Predicted effects of single mutations in a nanobody against a helical, TRAFs-binding-domain protein

A phenylalanine stands out on the site studied here, a mostly helical surface rich in valine, leucine and alanine, where two hydrophobic side chains of the starting binder press against it. The site belongs to the MAP3K TRAFs-binding domain-containing protein of Gongylonema pulchrum, and the binder is a nanobody (VHH). The structures and the outcomes below are all computed; none has been measured in an assay.

Target sequence: MFFRRNREGDRDRALQTVLQITSSCKDGTAVSPDVICLAGRIYKDKFITSNYEDRESLDKAIEWYRRAFDLSPLEYSGINLITLLRARGETFENNSEMQQIAVVLNSLLGRKGALANLTEYWDVATYFEVSVLAEDYPKACQAALKMAIMKPPIW
Starting nanobody sequence: QVQLQESGGGLVQAGGSLRLSCAASGRTISDYAMGWFRQAPGKEREFVATVSWSGGTTVYADFVKGRFTLSRDNAKNMVYLQMNSLKPEDTAVYYCGAFEGKGPIGFGGGDAYWGQGTQVTVSS

Modelled complex:
Amino acid sequence: MFFRRNREGDRDRALQTVLQITSSCKDGTAVSPDVICLAGRIYKDKFITSNYEDRESLDKAIEWYRRAFDLSPLEYSGINLITLLRARGETFENNSEMQQIAVVLNSLLGRKGALANLTEYWDVATYFEVSVLAEDYPKACQAALKMAIMKPPIW
Amino acid sequence: QVQLQESGGGLVQAGGSLRLSCAASGRTISDYAMGWFRQAPGKEREFVATVSWSGGTTVYADFVKGRFTLSRDNAKNMVYLQMNSLKPEDTAVYYCGAFEGKGPIGFGGGDAYWGQGTQVTVSS
Repeated sequence: MFFRRNREGDRDRALQTVLQITSSCKDGTAVSPDVICLAGRIYKDKFITSNYEDRESLDKAIEWYRRAFDLSPLEYSGINLITLLRARGETFENNSEMQQIAVVLNSLLGRKGALANLTEYWDVATYFEVSVLAEDYPKACQAALKMAIMKPPIW
Repeated sequence: QVQLQESGGGLVQAGGSLRLSCAASGRTISDYAMGWFRQAPGKEREFVATVSWSGGTTVYADFVKGRFTLSRDNAKNMVYLQMNSLKPEDTAVYYCGAFEGKGPIGFGGGDAYWGQGTQVTVSS
């Protein structure tokens, strides 16, 4: 998916809907991590389309992905959270939260099996992303080769 | 390569405690992140707790925070899960896992090794 033209109004409308839903459940009850991740993604996209200059959107994206990961630790929210923290200038050495996310991601990735046994393109892509974040380039190369053989669905 | 064997499961009343043990052989656990996952019938394995290879970082799922304590003893090649204030919802097969993740910066993906599981049943 690669369409970003003329989406600012739609993005703002979606964001307002998500904020309204999450405000209705402000006591912390029953908000789906997927809905929380949508807010995070919208703020991430605002940051990116501002040529990485909208630092307030970066901070908001981090806040929303952190909330999602804390409620339900999953690879998607963890990878996004680490990536955005790095974009803000954080390093694994100076950020205990990134270290905690890393430990959880390590175990989550392992539950799906070894790289050779992964059958879903998106699981291999996740393995690749974690390997790159970890600067484990031999494993990242192995995952990239597998992705090339599998090829993603054409949209 | 590393073999894992869980023990300490059983039947316990709600509010009770159990201590799960995970004995590792074949390789030392010092190179692995170690953790516990659980699986109830008809569900996927869900994350319970994990501890880094160095032991410096331990993370718990929200639904067990304050009730479960994960520890590792590299010298004995053992991992433990102390489970307090047990609820019927904690009923599951508990699996010990060893996760490769000691990459260049102490983080990374890799193979996972699992034990056979130990049944925990919490009655009301």

Numbering runs sequentially along each chain and follows no antibody scheme. The phenylalanine is target Phe92, met by binder Ile105 and Phe107 from the third binding loop (CDR3). The second loop (CDR2) lies over target Gln100, Val103 and Val104, while framework residues Phe37 and Trp114 reach target Arg111. Each step applies one mutation to the baseline, meaning the best design so far, and is compared with it.

Step 1. The mutation is V51A, in CDR2. In the baseline, binder Val51 makes only marginal contact with target Val103. V51A seems to diminish affinity, a plain predicted loss, and the baseline stays as it was. Ala51 has no steady contact with the target. The smaller side chain probably gives up what little hydrophobic contact valine had.

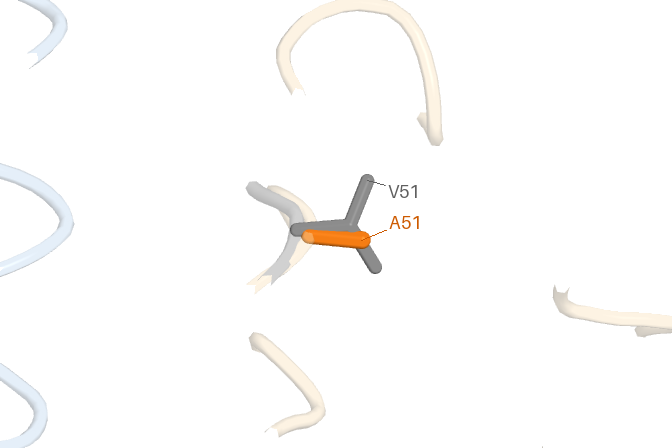
Close-up of V51A, with the old side chain in gray and the new one in orange; no target residue is close enough to be drawn. These views use one predicted model apiece and draw its polar contacts as dashes; the description keeps to bonds found in a majority of the models.

Step 2. The mutation is D111F, late in CDR3, where binder Asp111 rests against target Ala114. According to the structural model, D111F strongly decreases binding to the target, so the baseline is kept. The model does not settle on a reliable placement for this variant, and no new contacts can be read from it. One plausible reason is the loss of the acidic group to a large, nonpolar ring.

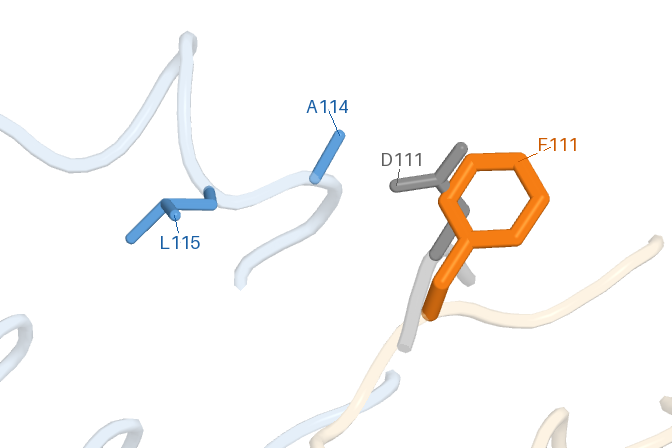
Close-up of D111F with target residues Ala114 and Leu115.

Step 3. The mutation is G110M, next door in CDR3. Binder Gly110 has no side chain and only grazes target Leu109, Gly110, Tyr127 and Lys139. If G110M is tested, it should come out far behind the baseline, which is unchanged. The binding pose is again uncertain. The likely problem is bulk: methionine needs room at a spot where glycine already sits close to four target residues.

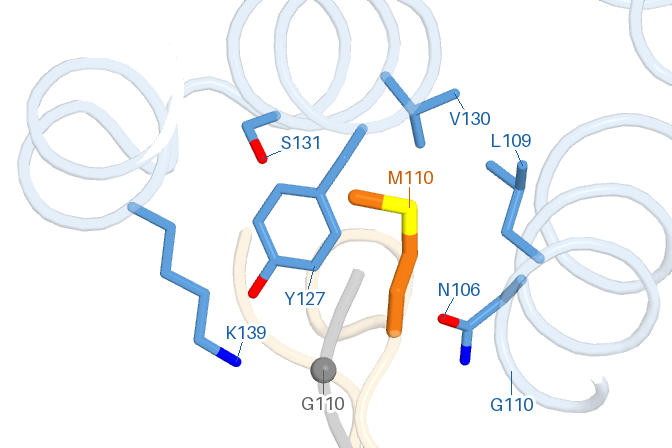
Close-up of G110M with target residues Asn106, Leu109, Gly110, Tyr127, Val130, Ser131 and Lys139.

Step 4. The mutation is D111Y, at the position already seen in step 2, with binder Asp111 still resting on target Ala114. Predicted classification of the mutant D111Y: strongly affinity-reducing. The baseline carries on without it. No trustworthy pose emerges. Tyrosine brings a polar hydroxyl that phenylalanine lacks, yet it fares no better in kind, which fits the idea that a large ring in place of the acid is poorly tolerated.

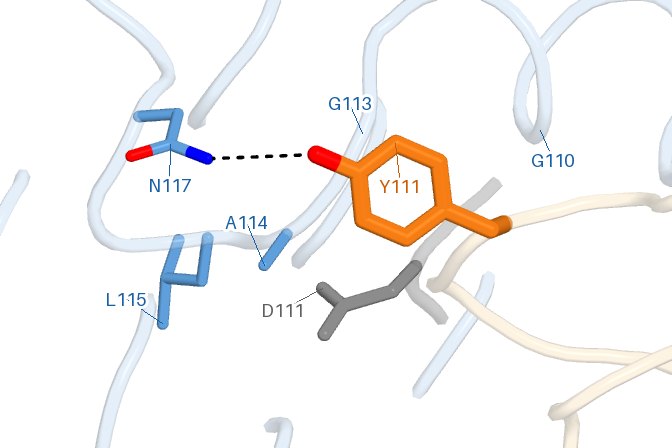
Close-up of D111Y with target residues Gly110, Gly113, Ala114, Leu115 and Asn117.

Step 5. The mutation is F107I, near the middle of CDR3. Binder Phe107 is buried against target Phe92, Ala102, Leu105, Val130, Leu133 and Ala134. Flagging F107I: by prediction, probably indistinguishable from the baseline, which therefore stays in place. Ile107 keeps Phe92, Ala102, Val130 and Ala134 but loses Leu105 and Leu133. A smaller side chain that is still hydrophobic appears to suit this nonpolar surface about as well.

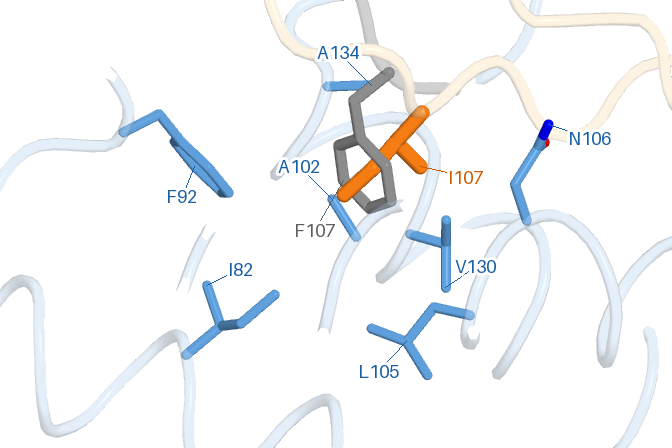
Close-up of F107I with target residues Ile82, Phe92, Ala102, Leu105, Asn106, Val130 and Ala134.

Step 6. The mutation is G110V, a second substitution of binder Gly110, which lies lightly against target Leu109, Gly110, Tyr127 and Lys139. G110V seems to diminish affinity severely, according to the prediction, and the baseline is retained. As with methionine, the pose cannot be trusted. Valine is shorter but branched, so the shared difficulty is probably the presence of any sizeable side chain here.

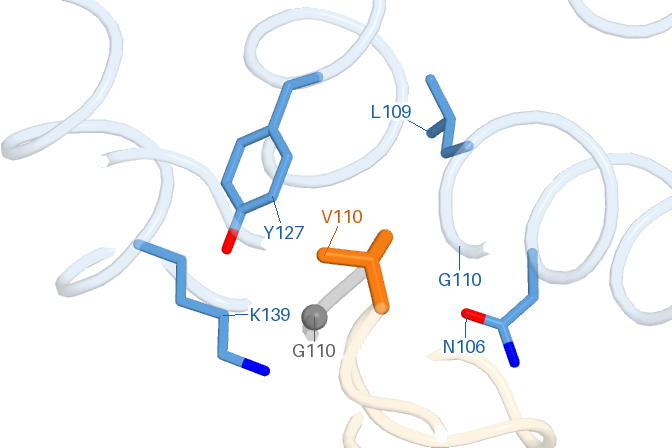
Close-up of G110V with target residues Asn106, Leu109, Gly110, Tyr127 and Lys139.

Step 7. The mutation is T57I, in CDR2, where binder Thr57 touches target Gln100 and Val103. According to the structural model, T57I greatly increases binding to the target, and the design carrying it becomes the new baseline. Ile57 keeps both contacts and adds Gln99, probably because it offers a larger hydrophobic surface. Elsewhere, Phe99 gains target Gly110 and Ile105 gains Ala102, whereas Phe107 gives up Ala102, Leu105 and Leu133. Binder Asp62 also comes near target Asp70, a pairing of like charges that would not be expected to help.

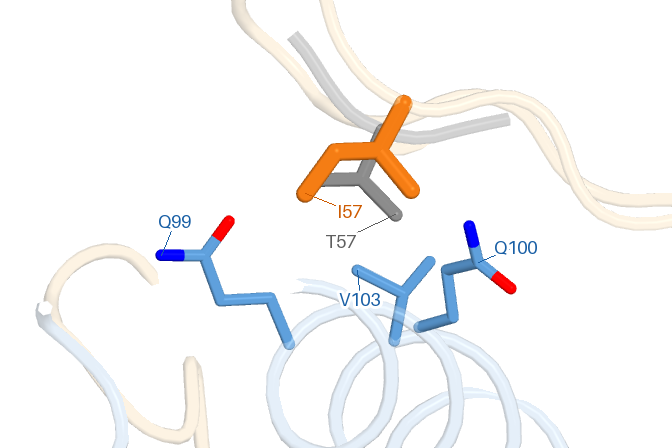
Close-up of T57I with target residues Gln99, Gln100 and Val103.

Step 8. The mutation is G108M, in CDR3. In the baseline, the backbone of binder Gly108 hydrogen-bonds to target Asn106. If G108M is tested, it should come out far behind the baseline, which does not change. Met108 merely skims target Asn106, Tyr127 and Lys139. Its hydrogen bond is gone, as is the one from the backbone of Gly106 to the same asparagine, and Ile105 loses Ala102 and Leu133. The added side chain probably disturbs the close approach of the loop.

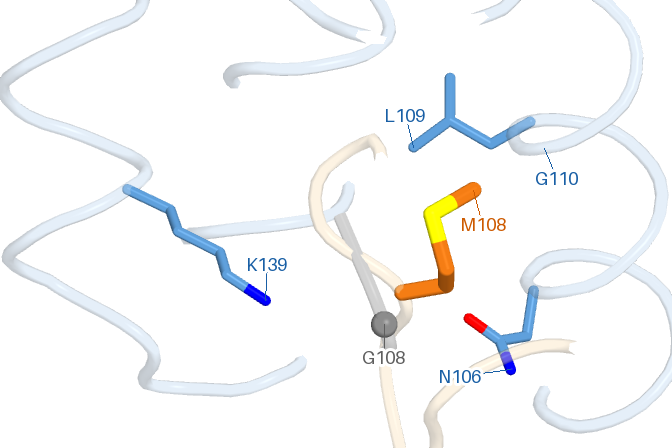
Close-up of G108M with target residues Asn106, Leu109, Gly110 and Lys139.

Step 9. The mutation is G109E, one residue along. The backbone of binder Gly109 hydrogen-bonds to target Tyr127. Predicted classification of the mutant G109E: strongly affinity-reducing. The baseline remains. The model gives no dependable pose, so the fate of the hydrogen bond is unknown. Glutamate adds both size and charge where there was no side chain, and this single variant cannot separate the two.

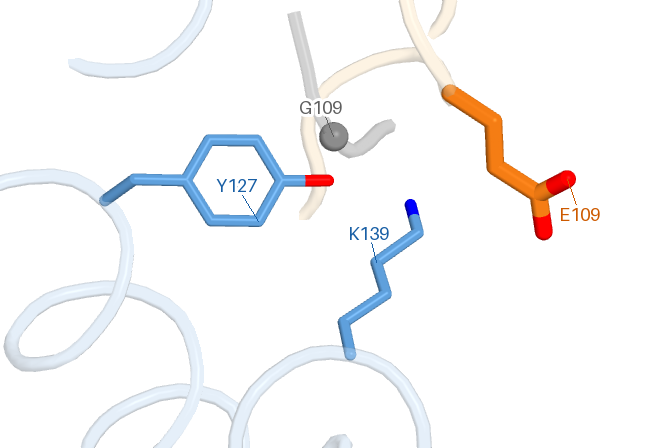
Close-up of G109E with target residues Tyr127 and Lys139.

Step 10. The mutation is G106L, also in CDR3, where the backbone of binder Gly106 hydrogen-bonds to target Asn106. Flagging G106L: by prediction, probably looser than the baseline, by a plain margin, so the baseline holds. Leu106 packs against target Val103 instead, and the hydrogen bond disappears. Neighboring Ile105 exchanges Ala102 and Leu133 for Glu135. The new hydrophobic contact apparently does not repay the lost polar one.

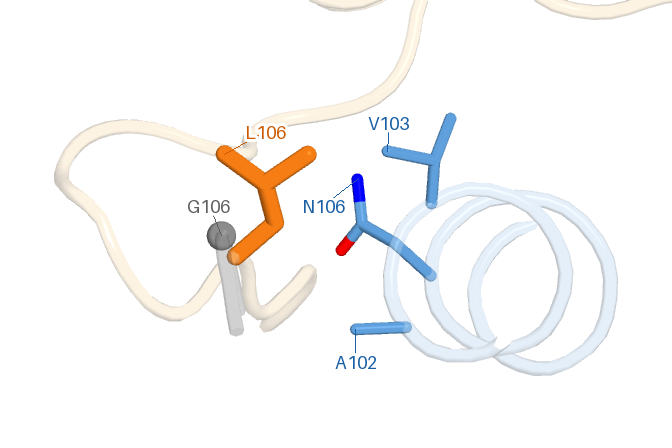
Close-up of G106L with target residues Ala102, Val103 and Asn106.

Step 11. The mutation is G108V, returning to the glycine whose backbone bonds to target Asn106. G108V seems to diminish affinity, a plain predicted loss, and the baseline is not replaced. Val108 settles on target Asp136 and Lys139 without the hydrogen bond. Phe107 gains Ala102 and Asn106, while Phe99 loses Gly110 and Ile105 loses Ala102 and Leu133. As with methionine, the side chain costs the backbone its bond to Asn106, a likely reason for the drop.

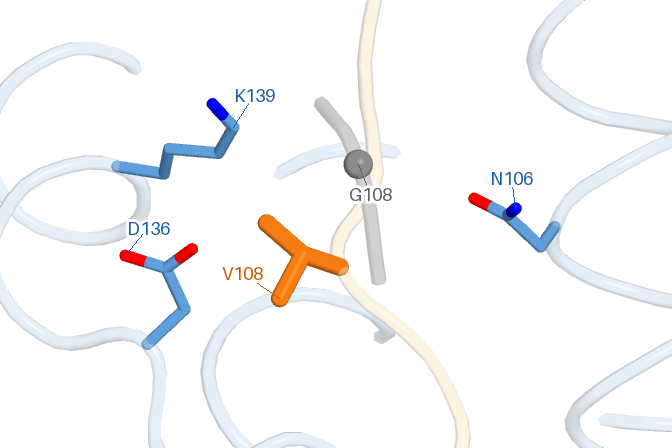
Close-up of G108V with target residues Asn106, Asp136 and Lys139.

Step 12. The mutation is S52P, in CDR2, where binder Ser52 makes slight contact with target Val103. According to the structural model, S52P strongly decreases binding to the target, leaving the baseline unaltered. No firm pose is obtained. So small a contact cannot account for so large a loss; proline's rigid backbone may be unsuited to the shape of this loop.

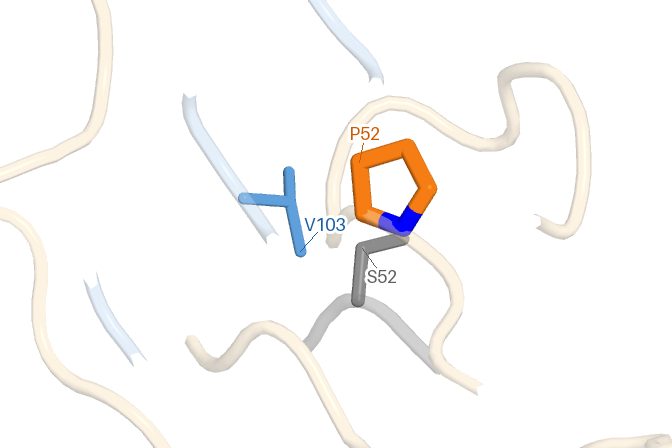
Close-up of S52P with target residue Val103.

Step 13. The mutation is F107Y. In the current baseline, binder Phe107 lies against target Leu109, Tyr127, Val130, Ser131, Ala134 and Lys139. If F107Y is tested, it should come out far behind the baseline, which is kept. Tyr107 retains only Val130, and the backbone of Gly106 loses its hydrogen bond to Asn106. The ring is still there, so the added polar hydroxyl is the likely burden in a largely nonpolar setting.

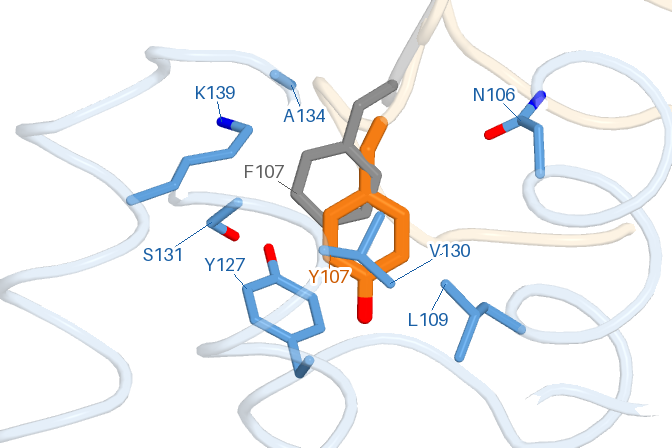
Close-up of F107Y with target residues Asn106, Leu109, Tyr127, Val130, Ser131, Ala134 and Lys139.

Step 14. The mutation is G101A, early in CDR3, where binder Gly101 just reaches target Asn106. Predicted classification of the mutant G101A: strongly affinity-reducing. The baseline is unchanged. Ala101 still just reaches Asn106. Phe107 gains Ala102 and Leu133, Ile105 loses the same two, and the Asp62–Asp70 proximity is relieved. These shifts do not explain so large a loss.

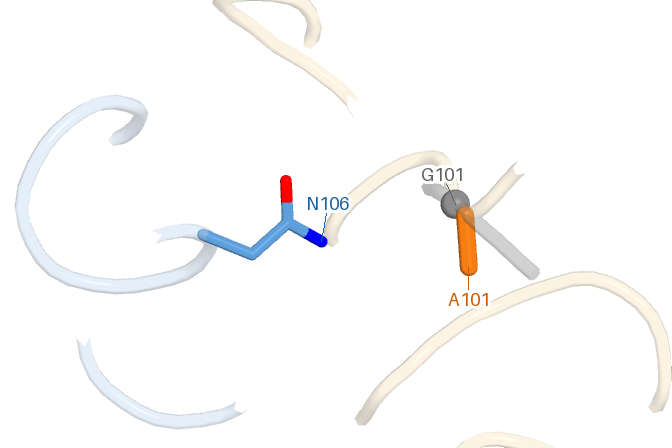
Close-up of G101A with target residue Asn106.

Step 15. The mutation is D111E, at the CDR3 position tried in steps 2 and 4. In the current baseline, binder Asp111 makes only light contact with target Ala114. Flagging D111E: by prediction, probably tighter than the baseline, by a plain margin, and its design becomes the new baseline. Glu111 touches Ala114 just as lightly, and Ile105 loses Ala102 and Leu133, so the contacts do not account for the gain. What can be said is that glutamate keeps the negative charge that both aromatic replacements removed.

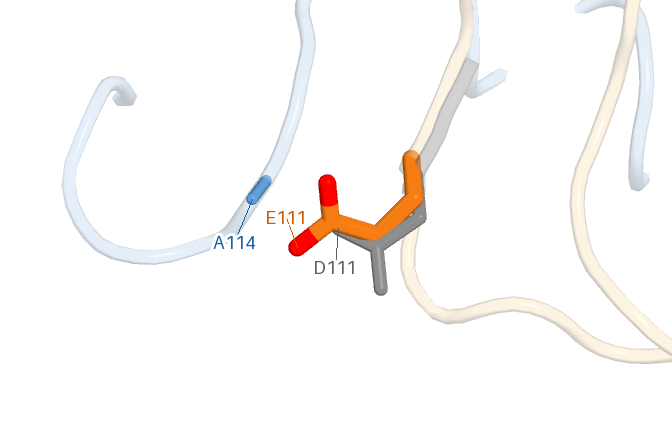
Close-up of D111E with target residue Ala114.

Step 16. The mutation is I105D, in CDR3, where binder Ile105 packs against target Phe92 and Ala134. I105D seems to diminish affinity severely, as predicted, and the baseline stands. Asp105 makes only faint contact with target Val103. Phe107 shifts toward Ile82, Phe92 and Ala102 and away from Leu109 and Tyr127, and Phe99 loses Gly110. A charged side chain is probably a poor substitute for a hydrophobic one beside Phe92.

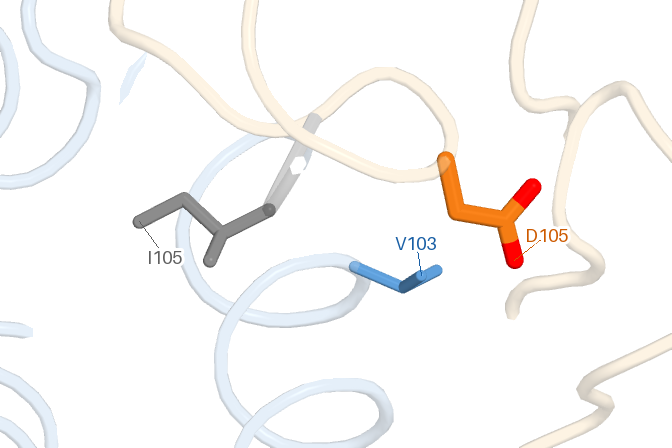
Close-up of I105D, with the old binder laid onto the new pose, and target residue Val103.

The best design overall is the one from step 15, which carries T57I and D111E. It is predicted to bind far better than the starting nanobody, with a confidently modelled interface.

Final nanobody sequence: QVQLQESGGGLVQAGGSLRLSCAASGRTISDYAMGWFRQAPGKEREFVATVSWSGGITVYADFVKGRFTLSRDNAKNMVYLQMNSLKPEDTAVYYCGAFEGKGPIGFGGGEAYWGQGTQVTVSS

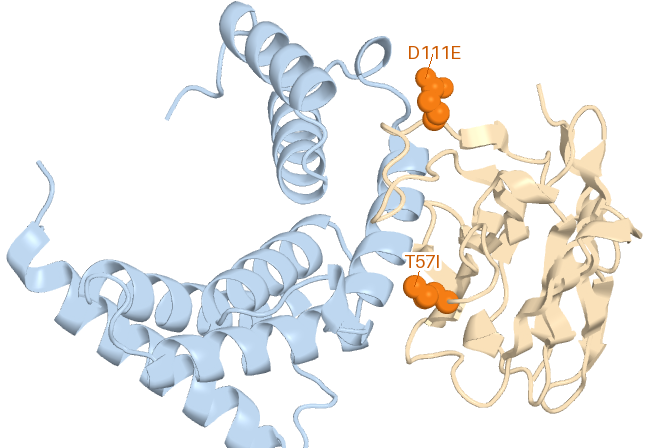
The whole final complex, with the target in pale blue, the binder in pale orange, and the side chains that differ from the start shown as orange spheres.

What this target wants from a binder, as far as the predictions go, is a hydrophobic CDR3 core held by closely fitting glycines. At position 105 they favor an aliphatic side chain against target Phe92 and Ala134, and disfavor an acid. At 107 they favor a nonpolar side chain: isoleucine matches phenylalanine, though that comparison was made before T57I was in place, while tyrosine is far worse.

Glycine is favored at every CDR3 glycine tested: 101, 106, 108, 109 and 110. At 106 and 108 the backbone bonds to target Asn106, and each modelled replacement loses that bond. At 101 the reason remains open.

In CDR2, the predictions favor isoleucine at 57, over target Gln99, Gln100 and Val103. They disfavor trimming Val51 or placing proline at 52. At 111 they favor an acid, glutamate ahead of aspartate, and speak against large aromatics, although the contacts do not show why glutamate gains.

The framework contributes too. Glu44 forms a salt bridge with target Arg111, and the side chain of Trp114 hydrogen-bonds to the backbone of target Gly110. Neither was varied, so their importance is inferred from the modelled contacts alone. Asp62 sits close to target Asp70, an apparent like-charge blemish that remains in the final design and was never tested directly.